Researcher: The target is a cupin type-2 domain-containing protein from unclassified Streptomyces, and the binder is a nanobody. Both are numbered sequentially along the chain shown.

Target: MRFANGDTYRFAAYWDCLPGGPCRGNHYHLDKTEVMFVISGELRAAYYDLDTGQRFDTVLVAGDLVTVHPRLVHSYMALSPTQVVEVASHAYSPSDTHPYVLL

Starting binder: QVQLQESGGGLVQAGESLRLSCAASGGTFSNYVMGWFRQAPGKEREFVASISSSGYALYAMDFVKGRFTISRDNSKNTLYLQMNSLKPEDTAVYYCAAHRGTVVFNRPSKYDYWGQGTQVTVSS

Predicted starting complex, target first:
């Protein structure tokens, strides 16, 4: 399967997580756009849009594809063993990773 | 709460363009992520494109291939889908959808509000 076709991305990552482990994310970026695809598993997700003030919680499952735009706080906790692939407009940057706890 | 009405469908020849519109009422349009889905006879409803209130878009990969552009005008409470280089396989009922929130999804089950659909028929 192909996703994010026709856009320019400079970084790709694979990650996994298990129930009972630490949350992933709990941050936002000022410049980075990410497109995330859930390969397998079940992932509790929390989002907070810094521009609109809206919070949104959901469960992501296999086949889900989401865009995480700049200034969108995002946090994930595995509900079952989960595998994810993502692409991003920018490489990882510690200086553009801003902590914000949601989960 | 929010009500959605699609328009702009019709019969066109392969290679032509068509612009779909979706008028939203009964809610604050800027609180919603908006999307387009389509359903051909005998097939499951499939994702076309989605756009956040701030303009961040997600497109289906396989059949869109730069031919379709989603946009929205928050001042007119209207969502658009510009469809260029239409092919017979684009023949379907096109649905406008919305969910309250900020995250752009491809999965229909994340969308709470749906229009009645507009038919697009592309002849060869």
């Amino acid at each position: 399967m192909r996703f994010a076709n026709g856009d320019t991305y400079r970084f790709a990552a694979y990650w996994d997580c298990l129930p009972g482990g630490p949350c992933r994310g709990n941050h936002y970026h000022l410049d980075k756009t990410e497109v995330m695809f859930v390969i397998s598993g079940e992932l509790r997700a929390a989002y907070y849009d810094l521009d609109t003030g809206q919070r949104f919680d959901t469960v992501l499952v296999a086949g889900d594809l989401v865009t995480v735009h700049p200034r969108l706080v995002h946090s994930y906790m595995a509900l079952s063993p989960t595998q994810v692939v993502e692409v991003a407009s920018h490489a990882y940057s510690p200086s553009d990773t801003h902590p914000y706890v949601l989960l | 709460q929010v009500q959605l009405q699609e328009s702009g469908g019709g019969l066109v020849q392969a290679g032509e363009s068509l612009r779909l519109s979706c008028a939203a009422s009964g809610g604050t349009f800027s609180n919603y992520v908006m999307g387009w889905f389509r359903q051909a006879p005998g097939k499951e409803r499939e994702f076309v494109a989605s756009i956040s209130s701030s303009g961040y878009a997600l497109y289906a990969m396989d059949f869109v291939k730069g031919r379709f552009t989603i946009s929205r005008d928050n001042s007119k409470n209207t969502l658009y889908l510009q469809m260029n280089s239409l092919k017979p396989e684009d023949t379907a009922v096109y649905y406008c959808a919305a969910h309250r929130g900020t995250v752009v999804f491809n999965r229909p089950s994340k969308y709470d509000y749906w229009g009645q659909g507009t038919q697009v028929t592309v002849s060869s």

How does this starting design sit?

Modeller: Mostly through CDR3, which lies along a target strand: the backbones of binder V104 and N106 hydrogen-bond with those of target T67 and L65. Binder V103 and F105 reach a greasy patch around target F56 and V66, while R107 forms a salt bridge with target D64. From CDR2, Y56 covers target H69 and P70, and L58 touches L65. These structures are computed, not measured, and each mutation's effect is likewise inferred from how a structure prediction model scores the interface.

Researcher: Start in mid-CDR3. Real talk, is V104->M bad news for binding?

Modeller: No, it's neutral news: predicted binding stays about level, and the running best keeps V104. The old residue pairs with target T67 through its backbone; M104 still rests against T67. Swapping one greasy side chain for another probably changes little here.

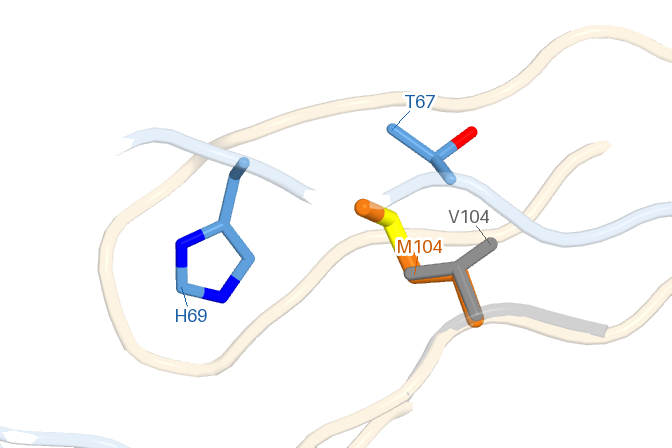
V104->M beside target T67 and H69, with the old side chain gray, the new one orange and the target's residues blue. Here and below, any dashes link polar atoms that lie close in one sampled model; the text goes by what most predictions agree on, which may be fewer bonds.

Researcher: Assume V103->Y/K110->W are introduced, both in CDR3. Is binding to the target predicted to drop?

Modeller: Yes, it's predicted to drop, so the mutant is set aside. V103 nestles against target Y47, F56 and V66, and K110 hydrogen-bonds to T58 and the backbone of V59. With both replaced by large aromatics, the model can't place the complex with confidence. Bulk is a likely problem, but the pair doesn't show which mutation is to blame.

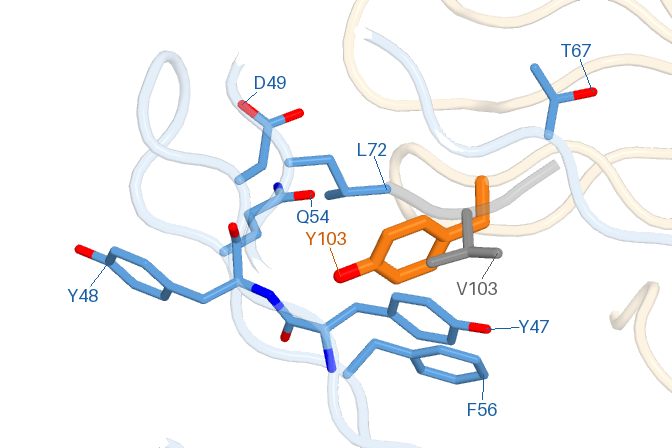
V103->Y near target Y47, F56, T67 and L72.

Researcher: Then take position 103 alone. Does the V103->W variant lose or gain affinity relative to the running best?

Modeller: It loses affinity, by prediction, and V103 stays. Again no reliable arrangement emerges, so there are no new contacts to read. Tryptophan is far larger than valine, and the space by target Y47, F56 and V66 may not accommodate it.

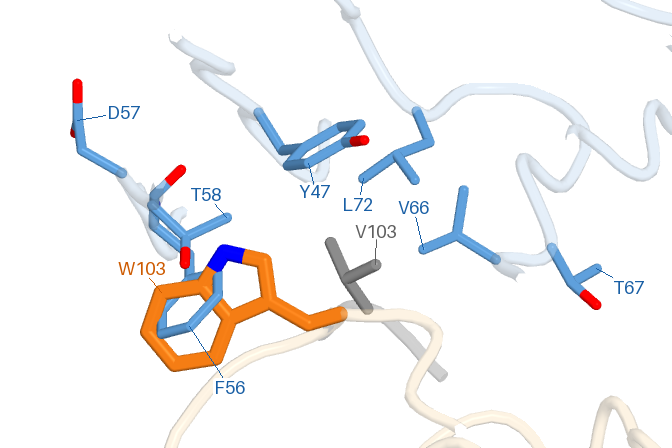
V103->W laid onto the earlier design's pose, near target Y47, F56, V66 and L72.

Researcher: Does R107->H, further along CDR3, sacrifice binding strength?

Modeller: No, predicted strength is about preserved, though the mutation isn't carried forward. R107 has a salt bridge with target D64 and a hydrogen bond to the backbone of A62; H107 merely grazes D64. Contacts from binder N31 and K110 disappear too. The contacts alone don't explain why so much loss costs so little.

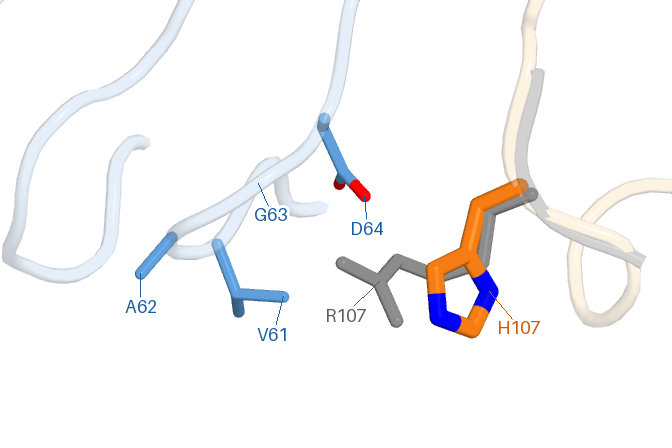
R107->H near target V61, A62, G63 and D64.

Researcher: Real talk, is N31->S/Y56->L bad news for binding? That's one mutation in CDR1 and one in CDR2.

Modeller: Yes, binding is predicted to suffer, and the running best is unchanged. N31 hydrogen-bonds to target Q54, while the ring of Y56 lies against H69 and P70. The mutant has no dependable modelled interface. Losing the aromatic ring may hurt, but the two mutations aren't separated.

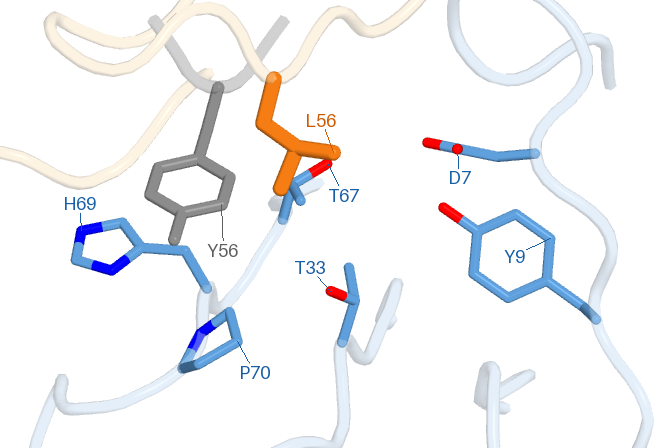
Y56->L near target T67, H69 and P70.

Researcher: Back to 103, with a smaller aromatic. Assume V103->F is introduced. Is binding predicted to drop?

Modeller: Yes, a drop is predicted, and valine remains. The model loses its grip on the binding arrangement here as well. Phenylalanine is greasy, like valine, so polarity isn't the obvious fault; its larger size is the likelier one.

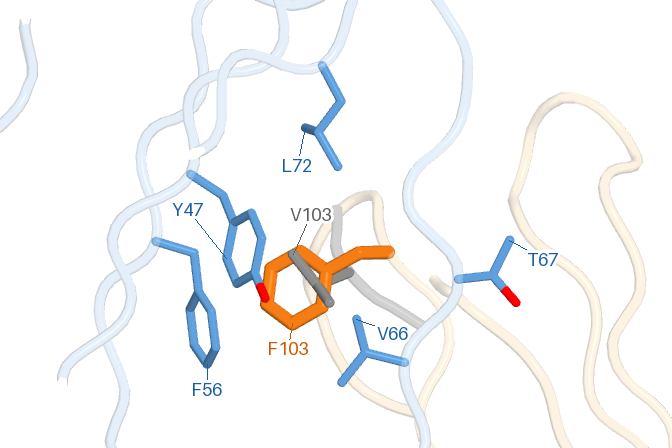
V103->F near target Y47, F56, V66 and L72.

Researcher: And a small polar residue there? Does the S53->N/V103->S variant lose or gain affinity relative to the running best?

Modeller: It loses affinity in the prediction and isn't kept. S53, in CDR2, only brushes target T52, whereas V103 sits among Y47, F56 and V66. No trustworthy placement is found for the mutant. Serine offers that greasy patch less to hold, a plausible cause, though N53 changes alongside it.

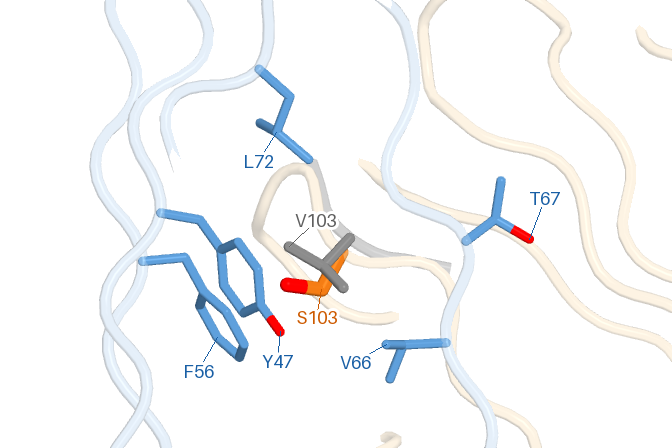
V103->S laid onto the earlier design's pose, near target Y47, F56, V66 and L72.

Researcher: Does L58->P/V103->E, spanning CDR2 and CDR3, sacrifice binding strength?

Modeller: Yes, predicted strength is sacrificed, and both original residues stay. L58 touches target L65, and V103 its greasy patch; the mutant's interface can't be modelled with confidence. A charged glutamate suits greasy surroundings poorly, but P58 could share the blame.

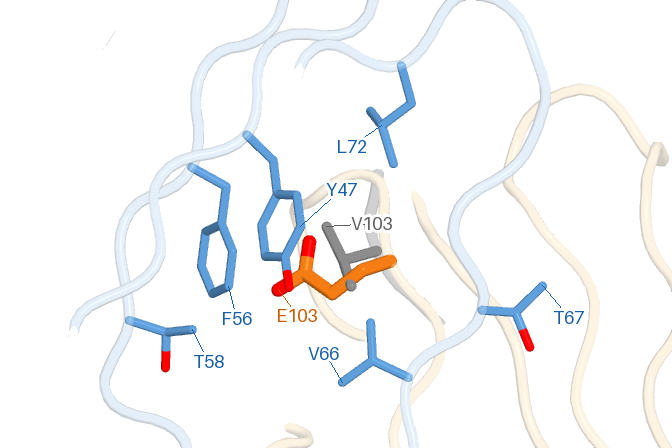
V103->E near target Y47, F56, V66 and L72.

Researcher: Real talk, is A57->T in CDR2 bad news for binding?

Modeller: No, good news: predicted binding rises by a large margin, and T57 joins the running best. A57 hardly meets target T67; T57 hydrogen-bonds to it through its backbone. Nearby, binder Y59 now touches target A4, though N31 loses its bond to Q54. Since the new bond isn't made by the side chain, threonine's extra size may help indirectly.

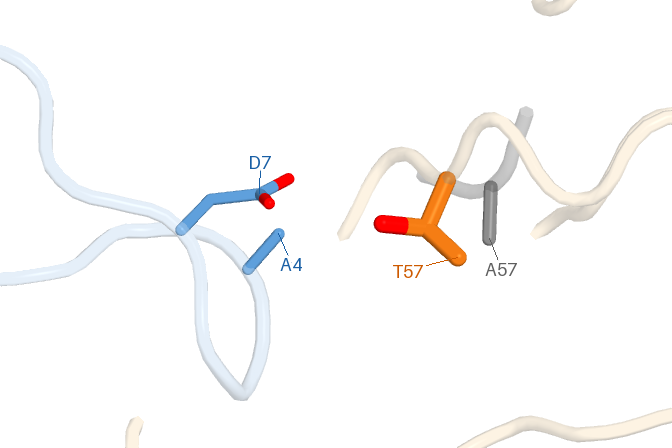
A57->T near target A4 and D7.

Researcher: Now its CDR2 neighbours. Assume Y56->T/L58->K are introduced. Is binding predicted to drop?

Modeller: Yes, and steeply, so the running best keeps Y56 and L58. T56 still touches target H69 but not P70. K58 trades its greasy contact with L65 for a salt bridge with D7 and hydrogen bonds to Y9 and the backbone of F3. The binder shifts, and T57 loses its bond to T67. The new polar contacts apparently don't repay what the pair gives up.

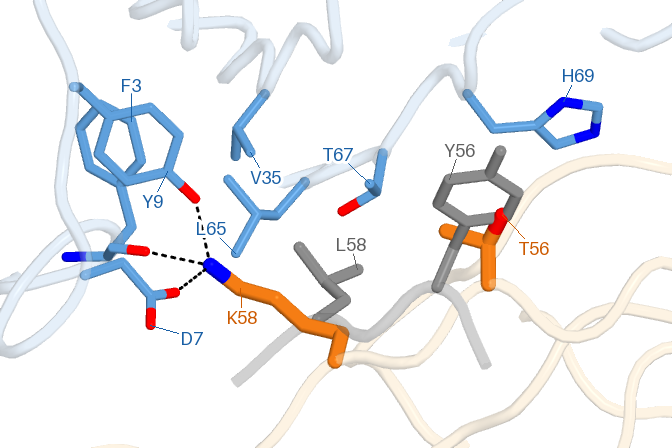
Y56->T/L58->K near target D7, Y9, L65 and H69.

Researcher: Does the V103->I/F105->M variant, both in CDR3, lose or gain affinity relative to the running best?

Modeller: It gains affinity, according to the prediction, and both mutations are carried forward. V103 already touches target Y47 and L72; I103 also reaches F56. M105 keeps contact with V66 but moves from F56 towards D64. Isoleucine's slightly larger greasy side chain plausibly fills the patch better, though the gain belongs to the pair.

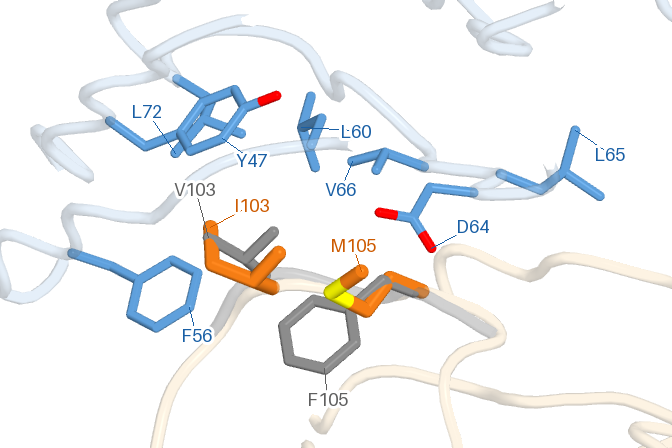
V103->I/F105->M near target Y47, F56, V66 and L72.

Researcher: Does H99->K/T102->S, at the start of CDR3, sacrifice binding strength?

Modeller: No, predicted strength improves, and both mutations enter the running best. Neither H99 nor K99 has a steady target contact. T102 hydrogen-bonds to target D49, and S102 does so to both D49 and Q54. That suggests a small hydroxyl-bearing residue suits this polar spot, but K99's share is unknown.

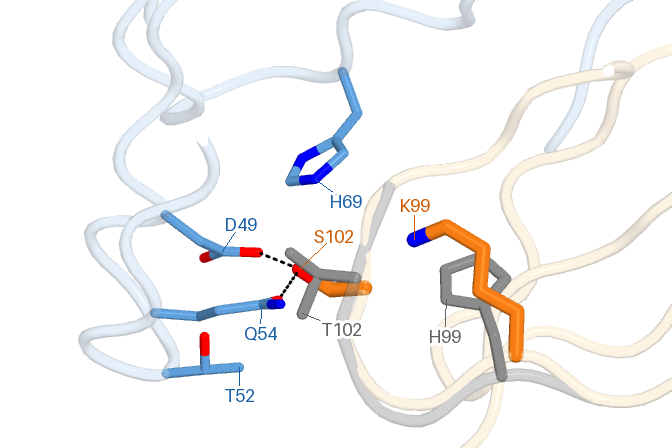
H99->K/T102->S near target D49, T52 and Q54.

Researcher: Real talk, is S54->H/Y56->D in CDR2 bad news for binding?

Modeller: Yes, binding is predicted to suffer badly, and the mutant is dropped. S54 has no steady partner, and H54 only grazes target D51. Y56 covers H69 and P70; D56 scarcely reaches H69. The binder shifts, and L58 and M61 lose greasy contacts. Replacing a broad ring with a small charged group is a likely cost, though H54 is also present.

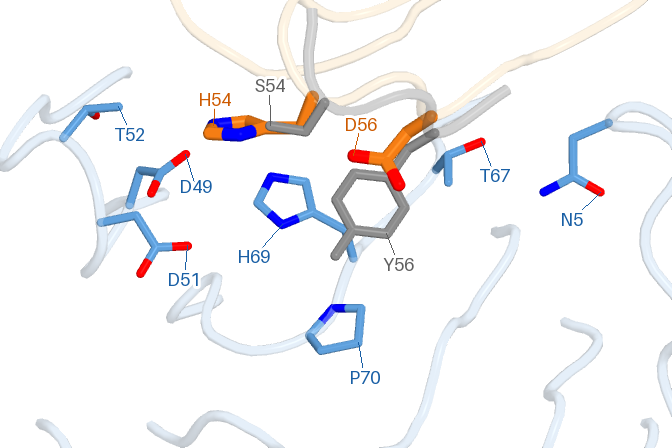
S54->H/Y56->D near target D51, H69 and P70.

Researcher: What if the ring stays? Assume Y56->F/Y59->S are introduced. Is binding predicted to drop?

Modeller: Yes, a large drop is predicted, and both tyrosines stay. F56 still covers target H69 and P70, so that contact alone isn't enough. Y59 lies against R2, while S59 instead hydrogen-bonds to the backbone of A4, and the binder shifts. Losing the large side chain at 59 may matter, but so may the missing hydroxyl at 56.

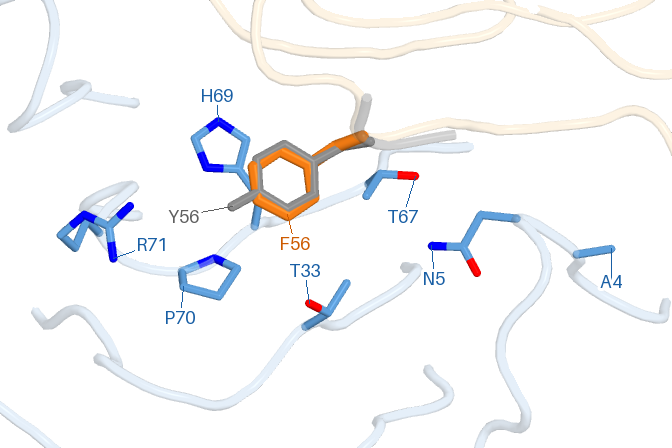
Y56->F near target T67, H69 and P70.

Researcher: Does the K110->Q variant lose or gain affinity relative to the running best?

Modeller: Neither gain nor loss to speak of in the prediction; K110 remains. K110 hydrogen-bonds to target T58, while Q110 lies against F56. Binder R107 picks up a bond to T58, which may offset the one lost.

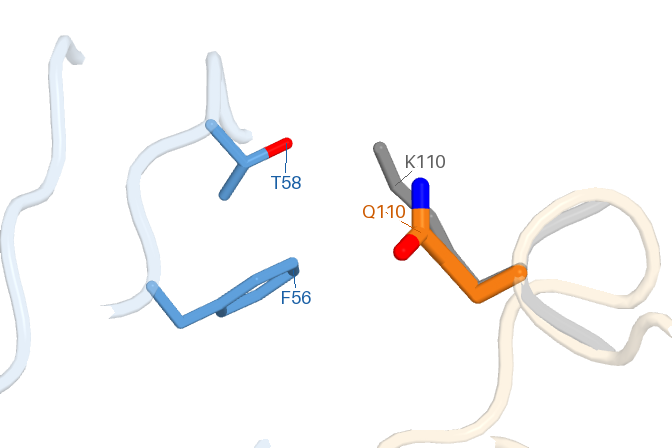
K110->Q near target F56 and T58.

Researcher: Does T57->V/K110->L sacrifice binding strength?

Modeller: No, predicted strength improves, and both mutations are kept. V57 retains the backbone hydrogen bond to target T67, so threonine's hydroxyl isn't needed for it. L110 gives up K110's bond to T58 and rests against F56, a sensible match of greasy surfaces. R107 again bonds to T58. The two contributions can't be separated.

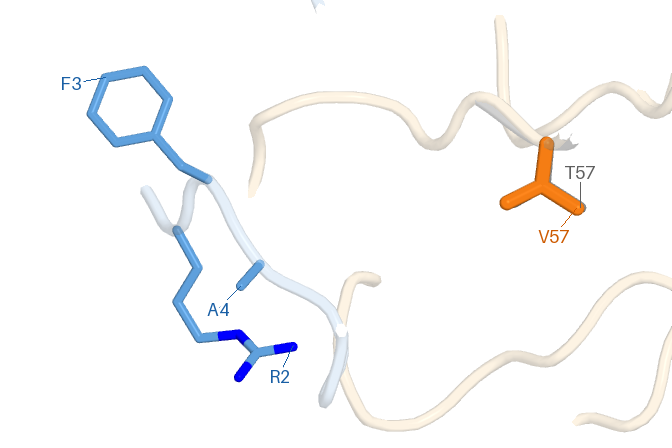
T57->V near target R2, F3 and A4.

Researcher: Real talk, is M105->F bad news for binding?

Modeller: No, it's neutral news: predicted binding is about the same, and M105 stays. M105 touches target F56 and V66; F105 touches both and adds Y47. The extra contact brings no clear benefit, perhaps because either greasy side chain already serves this patch.

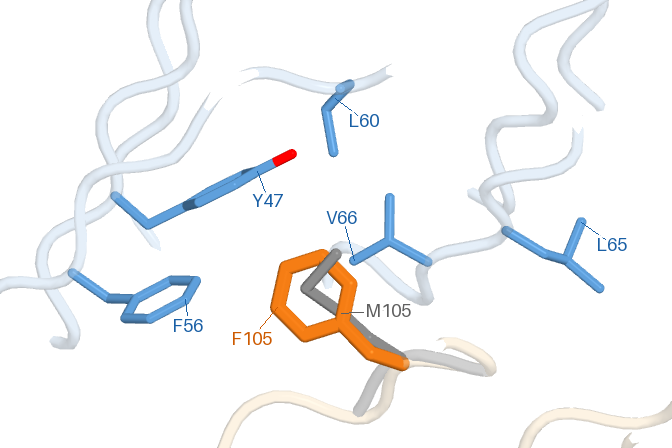
M105->F near target Y47, F56, L60 and V66.

Researcher: So which design comes out on top?

Modeller: The running best with V57, K99, S102, I103, M105 and L110. It is predicted to bind far better than the starting design, and its modelled interface is confident. Whether it really binds is unknown.

Best design: QVQLQESGGGLVQAGESLRLSCAASGGTFSNYVMGWFRQAPGKEREFVASISSSGYVLYAMDFVKGRFTISRDNSKNTLYLQMNSLKPEDTAVYYCAAKRGSIVMNRPSLYDYWGQGTQVTVSS

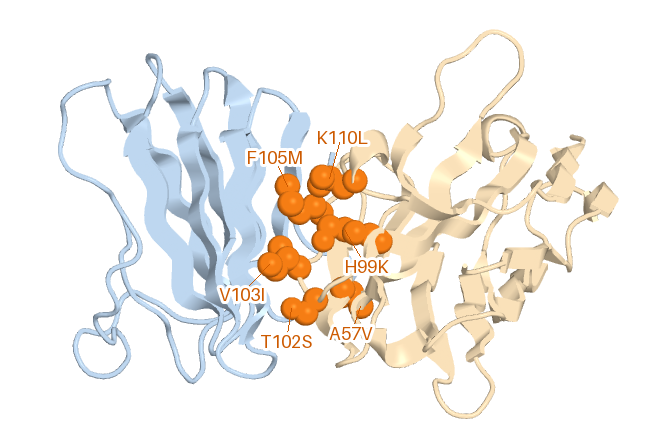
The whole complex, with the target pale blue, the binder pale orange, and side chains that differ from the start as orange spheres.

Researcher: What does this target want from a binder?

Modeller: The predictions favor a CDR3 strand paired with target L65 and T67, with greasy side chains beside it. At 103, they favor a mid-sized aliphatic: V works, and I arrives in an improved pair. Avoid W or F there; Y, S and E also fare poorly, though each comes with a second mutation. Position 105 accepts M or F about equally in the final setting, and 110 tolerates K or Q, with L appearing in an improved pair.

At 102, a small hydroxyl residue suits target D49 and Q54. R107 makes a salt bridge with D64, yet H there costs little in the starting design, so the charge looks useful rather than essential.

In CDR2, T at 57 is clearly favored over A, and V is at least compatible. Keep Y56 over target H69 and P70, L58 against L65, and Y59 near the target's first residues. Every mutant that changes these does worse, but always in pairs, so the individual blame stays open. Above all, new polar contacts don't guarantee a gain if the binder has to shift to make them.